The target is a bacterial phosphoribosylglycinamide formyltransferase.

Target sequence: MKRIGVLVSGGGSNLQAIIDSIDNGSLEAEIAVVISNKPGVFALERASTHGIPTLVIDHRGFAVNHEFDAAILKVLLEYRVDLVCLAGFLRILDRILTDAYPNRVLNIHPALLPAFGGKGMYGHHVHEAVIASGTKYSGATVHLVTPETDIGPIIRQGIVAITDTDTPETLAEKVLKIEHQIYPEAIKSVLEERIIIDGMRTRENLGRESK

Starting minibinder sequence: MLTWEQKAFKIHSEFVKLIKENGLKINGEIIVKPKEHILIGKVEGEELELIFTKENSDEKLEYGKRVLEYIEKVLKQ

All structures and binding outcomes described here were computed, and none was measured in an experiment.

The first step changed His12 to Phe and Val16 to Met in the binder's first helix. Both original residues rested against target Pro53, and His12 also hydrogen-bonded to target Tyr79. Predicted affinity fell, and the starting design remained the current lead. The variant could not be placed reliably on the target. Losing the hydrogen bond or crowding the proline could each have been responsible.

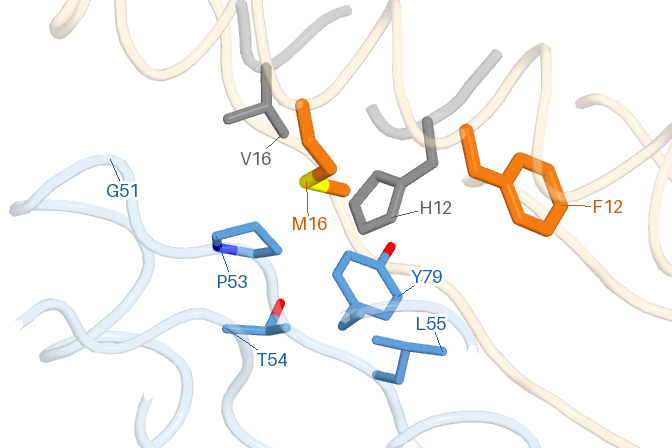
His12 to Phe and Val16 to Met near target Pro53 and Tyr79, with old side chains in gray, new ones in orange and target residues in blue. Here and below, any dashes link polar atoms that lie close in one sampled model; a bond that most other predictions lack is treated as absent in the text.

In the same helix, Gln6 to Val was paired with Phe9 to Ile. Gln6 had hydrogen-bonded to target Glu78, while Phe9 lay against target Leu55, Val75, Glu78 and Tyr79. The pair ranked far worse. No dependable binding mode emerged, perhaps because a polar contact and a broad aromatic surface were removed together.

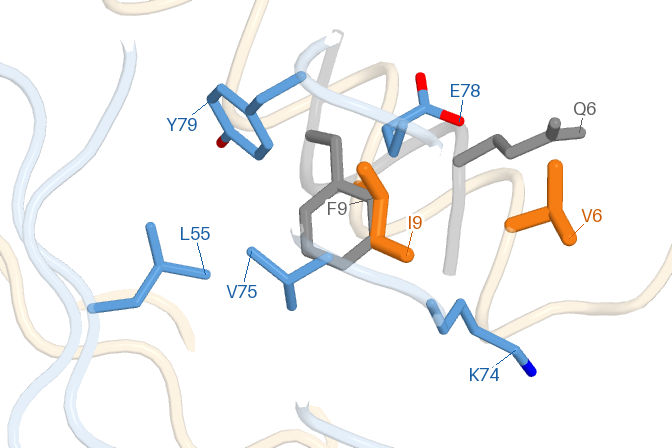
Gln6 to Val and Phe9 to Ile, overlaid on the earlier pose beside target Leu55, Val75, Glu78 and Tyr79.

Lys25 to Asn altered a binder loop residue that leaned on target Thr49. Predicted binding was essentially unchanged, and the mutation was not kept. Asn25 only grazed the threonine, while the backbone of binder Ile26 gained a hydrogen bond to target Ser48, possibly an even trade.

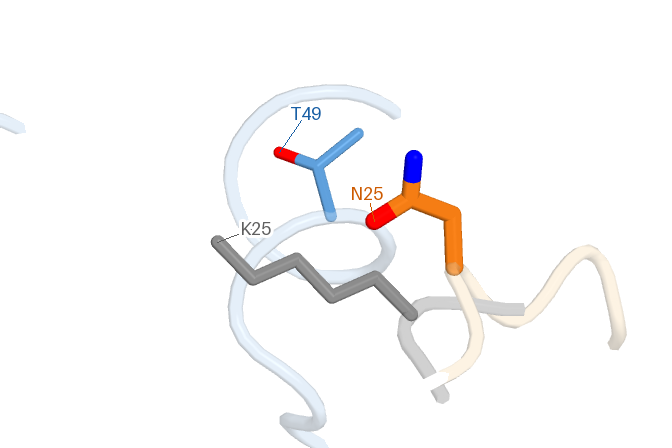
Lys25 to Asn beside target Thr49.

Phe9 to Lys, made alone, replaced the binder ring that covered target Leu55, Val75, Glu78 and Tyr79. Predicted affinity fell sharply. The modelled complex was uncertain, but a flexible, charged side chain probably suited this largely nonpolar patch poorly, even with a glutamate nearby.

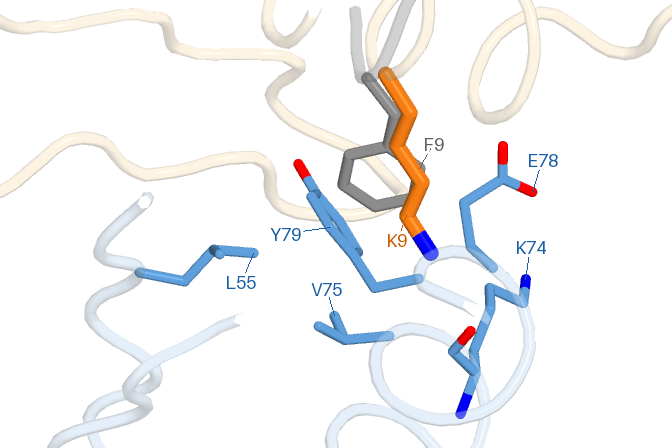
Phe9 to Lys, overlaid on the earlier pose among target Leu55, Val75, Glu78 and Tyr79.

One turn along the binder helix, Ser13 to Lys lengthened a residue that scarcely reached target Tyr79. This variant ranked better and became the current lead. Lys13 lay against target Glu78 and Tyr79, forming a salt bridge with the glutamate and a hydrogen bond to its backbone. Its reach and positive charge likely explained the gain, although the backbone bond from binder Ile26 to target Ser48 also appeared.

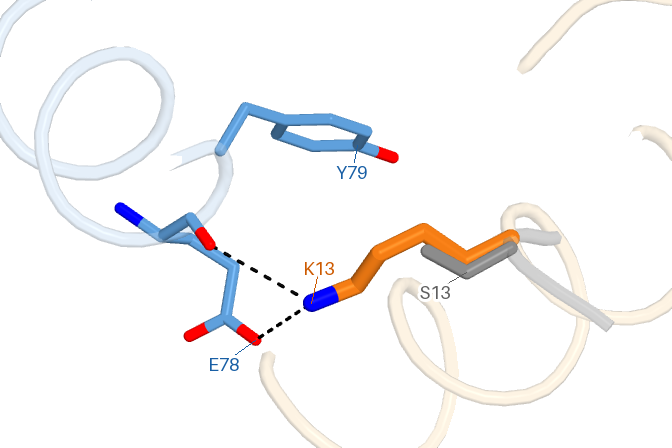
Ser13 to Lys beside target Glu78 and Tyr79.

Gly28 to Asn added a side chain in the binder's first strand, where the glycine backbone hydrogen-bonded to target Thr54. The ranking stayed about level, so the lead kept glycine. Asn28 made hydrogen bonds with target Ser48, Ile52 and Thr54, but binder Ile26 lost its contacts with target Ser48 and Gly51, which may have cancelled the benefit.

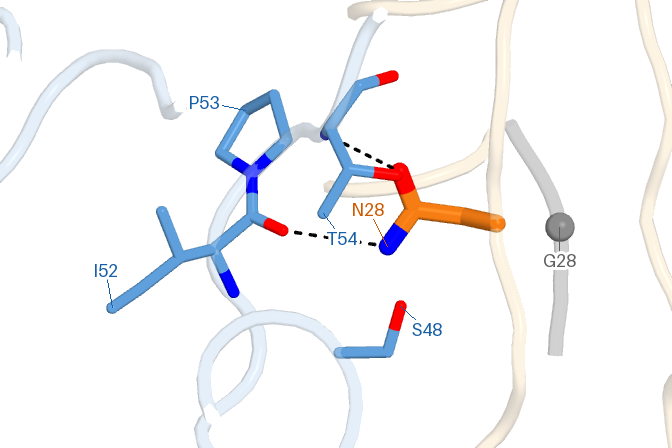
Gly28 to Asn among target Ser48, Ile52, Pro53 and Thr54.

Lys13 to His exchanged the binder residue that paired with target Glu78 and touched Tyr79. Predicted binding was reduced. His13 still met the tyrosine but no longer engaged the glutamate, and binder His12 came away from target Leu55. This supported the idea that lysine's length and charge mattered here.

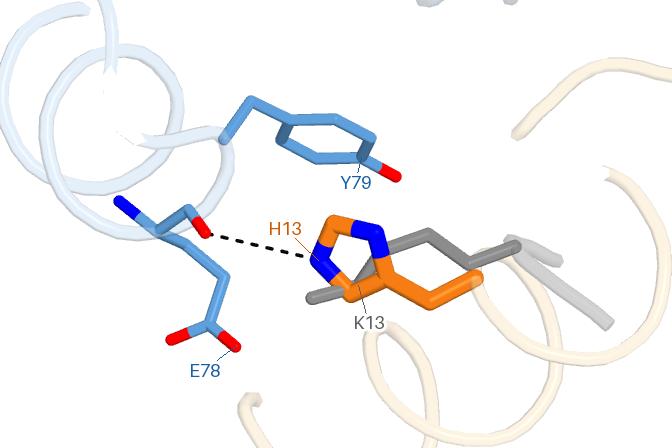
Lys13 to His next to target Glu78 and Tyr79.

The next step combined Gly28 to Ala with Val32 to Arg on the binder strand. Gly28 had bonded to target Thr54, while Val32 paired backbone to backbone with target Val56 and rested on Ile57. Predicted affinity was much lower, with no trustworthy placement of the binder. A long, charged arginine on a nonpolar surface was a plausible cause, though the alanine could also have contributed.

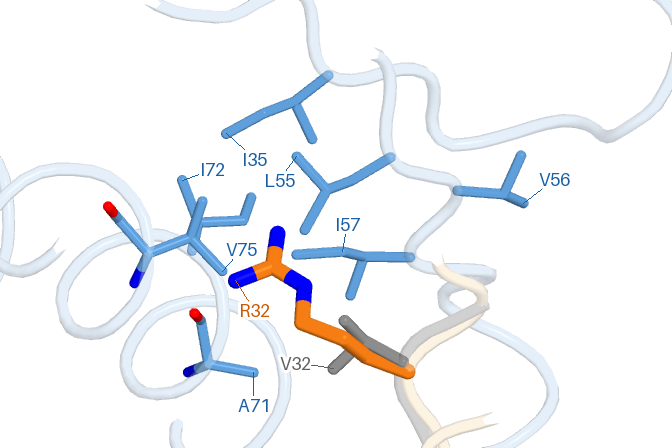
Val32 to Arg, overlaid on the earlier pose near target Val56, Ile57, Ala71 and Val75.

Pro34 to Tyr changed a binder loop residue that sat against target Gly61 and Phe62. The design ranked far lower, and its position on the target was unresolved. The compact proline may have held the loop in a shape that the bulkier, less constrained tyrosine could not maintain.

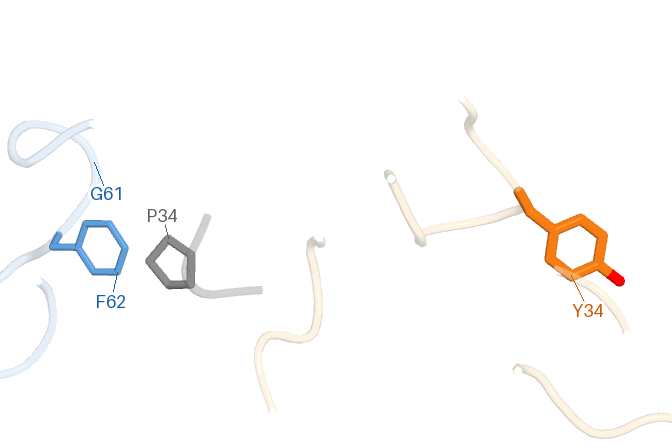
Pro34 to Tyr, overlaid on the earlier pose by target Gly61 and Phe62.

Phe9 to His and Val32 to Tyr were made together, altering the binder's contacts with the target's Leu55 and Val75 patch and with its Val56 and Ile57. Predicted binding was greatly reduced. No convincing complex was obtained, so a more polar ring at position 9 and excess bulk at position 32 both remained possible explanations.

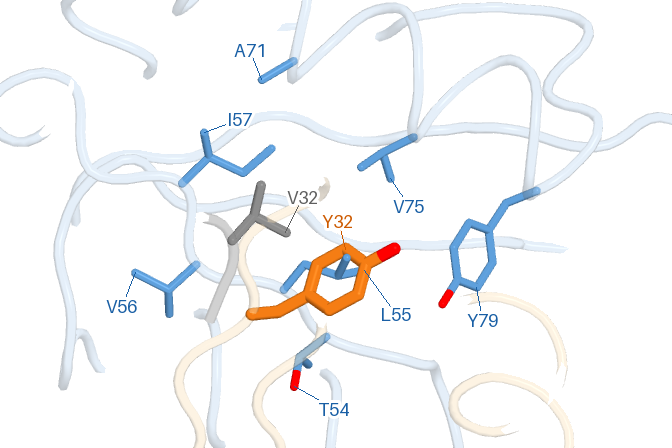
Val32 to Tyr, overlaid on the earlier pose near target Val56, Ile57, Ala71 and Val75.

Ile31 to Met involved a binder strand residue that only brushed target Val56. Predicted affinity held roughly steady, and isoleucine was retained. Methionine made equally little contact, suggesting that this side chain contributed little to the interface.

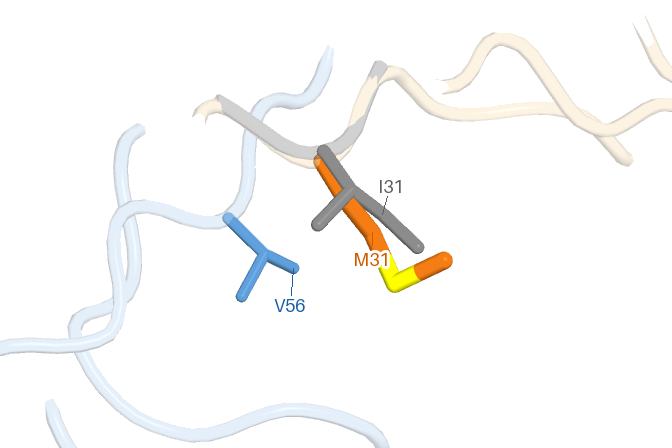
Ile31 to Met beside target Val56.

Ile26 to Thr came in the binder loop, where isoleucine touched target Gly51 and bonded through its backbone to target Ser48. Predicted affinity rose, giving a new current lead with both Lys13 and Thr26. Threonine kept the backbone bond and gave up the glycine contact. Elsewhere, binder His12 settled against target Tyr79 and binder Glu29 against target Val56, while binder Lys13 packed less closely on target Glu78. A smaller, more polar residue may have let the binder seat better, though its own contacts did not explain the gain.

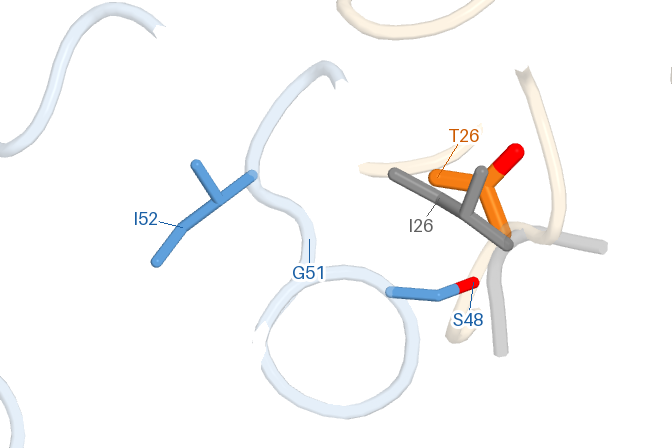
Ile26 to Thr near target Ser48, Gly51 and Ile52.

Ile30 to Lys replaced a binder strand residue that lay on target Leu55 and shared backbone hydrogen bonds with target Thr54 and Val56. The result ranked far worse and lacked a reliable pose. Placing a charge against the leucine probably disfavored the pairing of the strands.

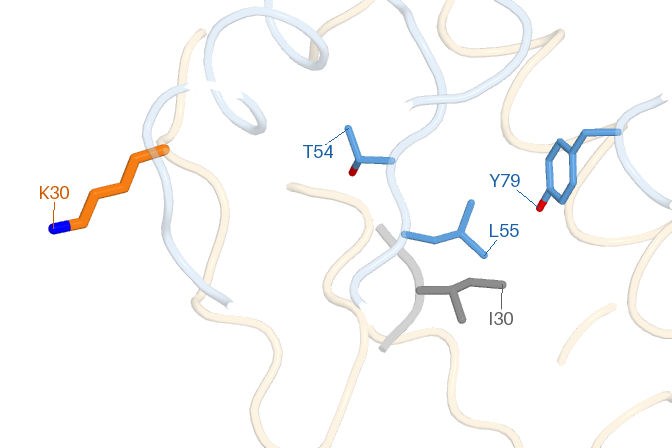
Ile30 to Lys, overlaid on the earlier pose with target Thr54, Leu55 and Tyr79.

Lys20 to Arg preserved the charge of a binder helix residue in marginal contact with target Gly51. Predicted binding was about the same, and the lead stood. Arginine remained just as peripheral. Binder His12 gained a hydrogen bond to the backbone of target Thr54 while binder Glu29 lost contact with that residue, apparently to little net effect.

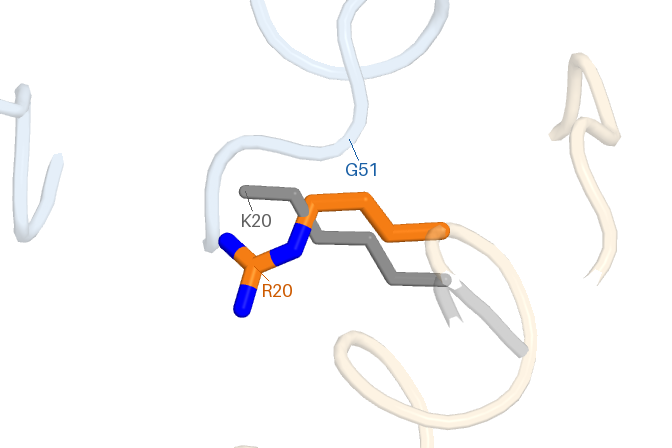
Lys20 to Arg near target Gly51.

Asn27 to Lys was then combined with Gly28 to Asn on the binder strand. Asn27 had skimmed target Ser48, and the Gly28 backbone bonded to target Thr54. Predicted affinity was much higher, and both mutations entered the current lead. Lys27 still hardly met the target. Asn28 bonded through its backbone to target Ser48 and Thr54, and through its side chain to Ser48 and the backbones of Ile52 and Thr54. Binder His12 also came against target Thr54.

This network likely helped anchor the strand. However, Asn28 alone had been neutral in an earlier lead, so the gain may have depended on Lys27, on the Thr26 now present, or on both.

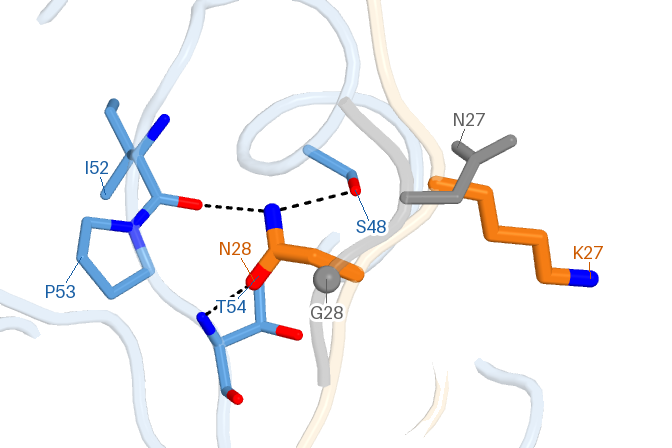
Asn27 to Lys and Gly28 to Asn among target Ser48, Ile52, Pro53 and Thr54.

Val32 to Ile added one carbon to the binder residue that paired with target Val56 and touched Ile57. Predicted affinity fell steeply. With no well-defined complex the cause was unclear, but a tight space would fit the results for all the larger residues tried here.

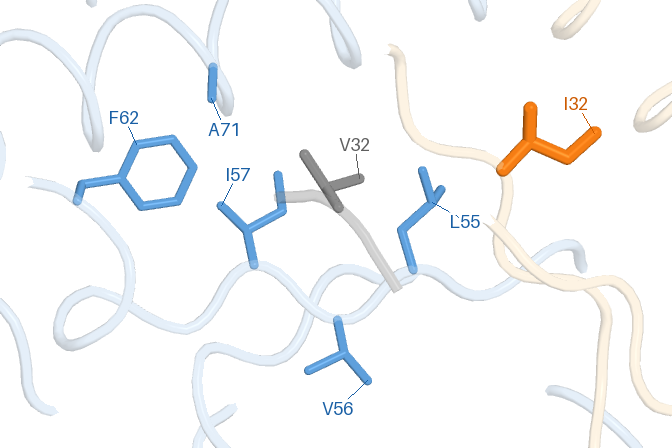
Val32 to Ile, overlaid on the earlier pose near target Val56, Ile57, Phe62 and Ala71.

Phe9 to Ile was coupled with Lys13 to Arg in the binder helix. Phe9 had covered target Leu55, Val75, Glu78 and Tyr79, and Lys13 formed the salt bridge to that glutamate. This combination ranked much lower. Ile9 reached only target Glu78 and Tyr79, while Arg13 touched the tyrosine, lacked the salt bridge and lay near the like-charged target Arg3. Binder Thr26 also lost its bond to target Ser48. Poorer nonpolar packing and less favorable charge pairing may both have played a part.

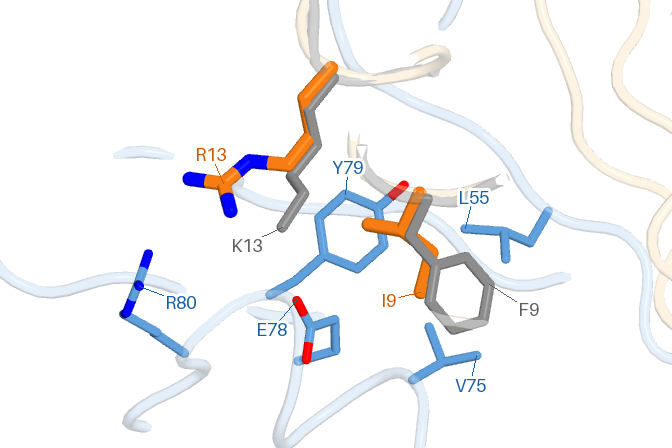
Phe9 to Ile and Lys13 to Arg with target Leu55, Val75, Glu78, Tyr79 and Arg80.

Gln6 to Arg and Thr26 to Ser changed binder residues that hydrogen-bonded to target Glu78 and, through the backbone, to target Ser48, respectively. Predicted binding was strongly reduced. The binder's placement was too uncertain for contacts to explain the loss, and neither mutation was tested alone.

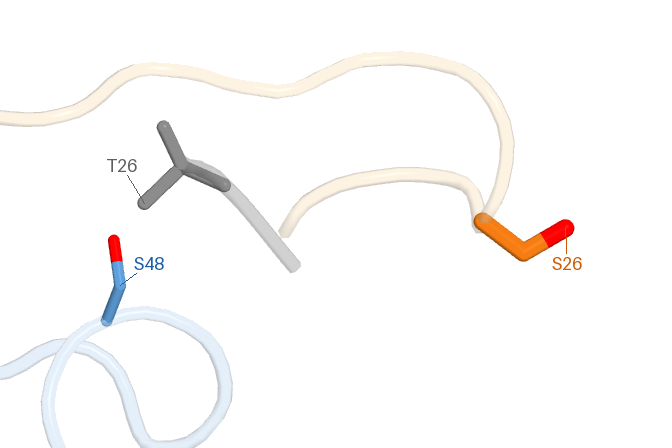
Thr26 to Ser, overlaid on the earlier pose beside target Ser48.

The best design overall carried Ser13 to Lys, Ile26 to Thr, Asn27 to Lys and Gly28 to Asn. It ranked far better than the start, and its interface was predicted with confidence.

Final sequence: MLTWEQKAFKIHKEFVKLIKENGLKTKNEIIVKPKEHILIGKVEGEELELIFTKENSDEKLEYGKRVLEYIEKVLKQ

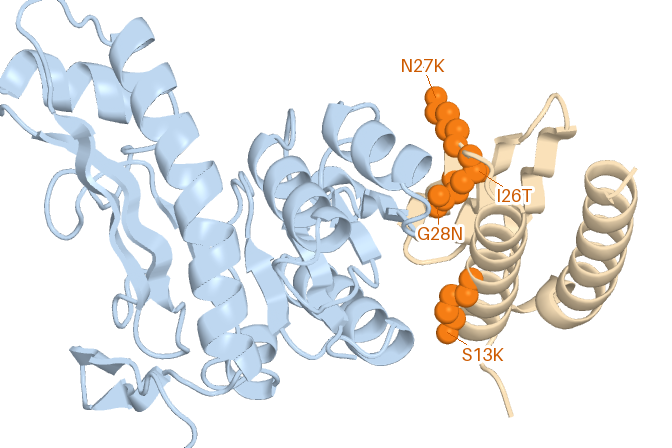
The whole final complex, with the target in pale blue, the binder in pale orange and side chains that differ from the start as orange spheres.

Taken together, the predictions favored a binder strand paired with the backbone of target Thr54 and Val56, carrying closely fitted nonpolar side chains. Binder Ile30 lay on target Leu55 and binder Val32 on target Ile57, followed by a loop proline at 34 against target Gly61 and Phe62. On the binder helix, they favored phenylalanine at 9 for the patch around target Leu55 and Val75, and lysine at 13 for target Glu78. The best design also kept Glu5, Gln6, His12 and Val16, which met target Lys74, Glu78, Tyr79 and Pro53, respectively. Near target Ser48, the preferred arrangement was polar, with binder Thr26, Lys27 and Asn28 together.

The predictions argued against lysine at binder position 9 or 30, extra bulk at 32, tyrosine at 34 and histidine at 13. Every variant that gave up Phe9 ranked far lower. The substitutions tried at the peripheral binder positions 20, 25 and 31 made little difference to predicted binding.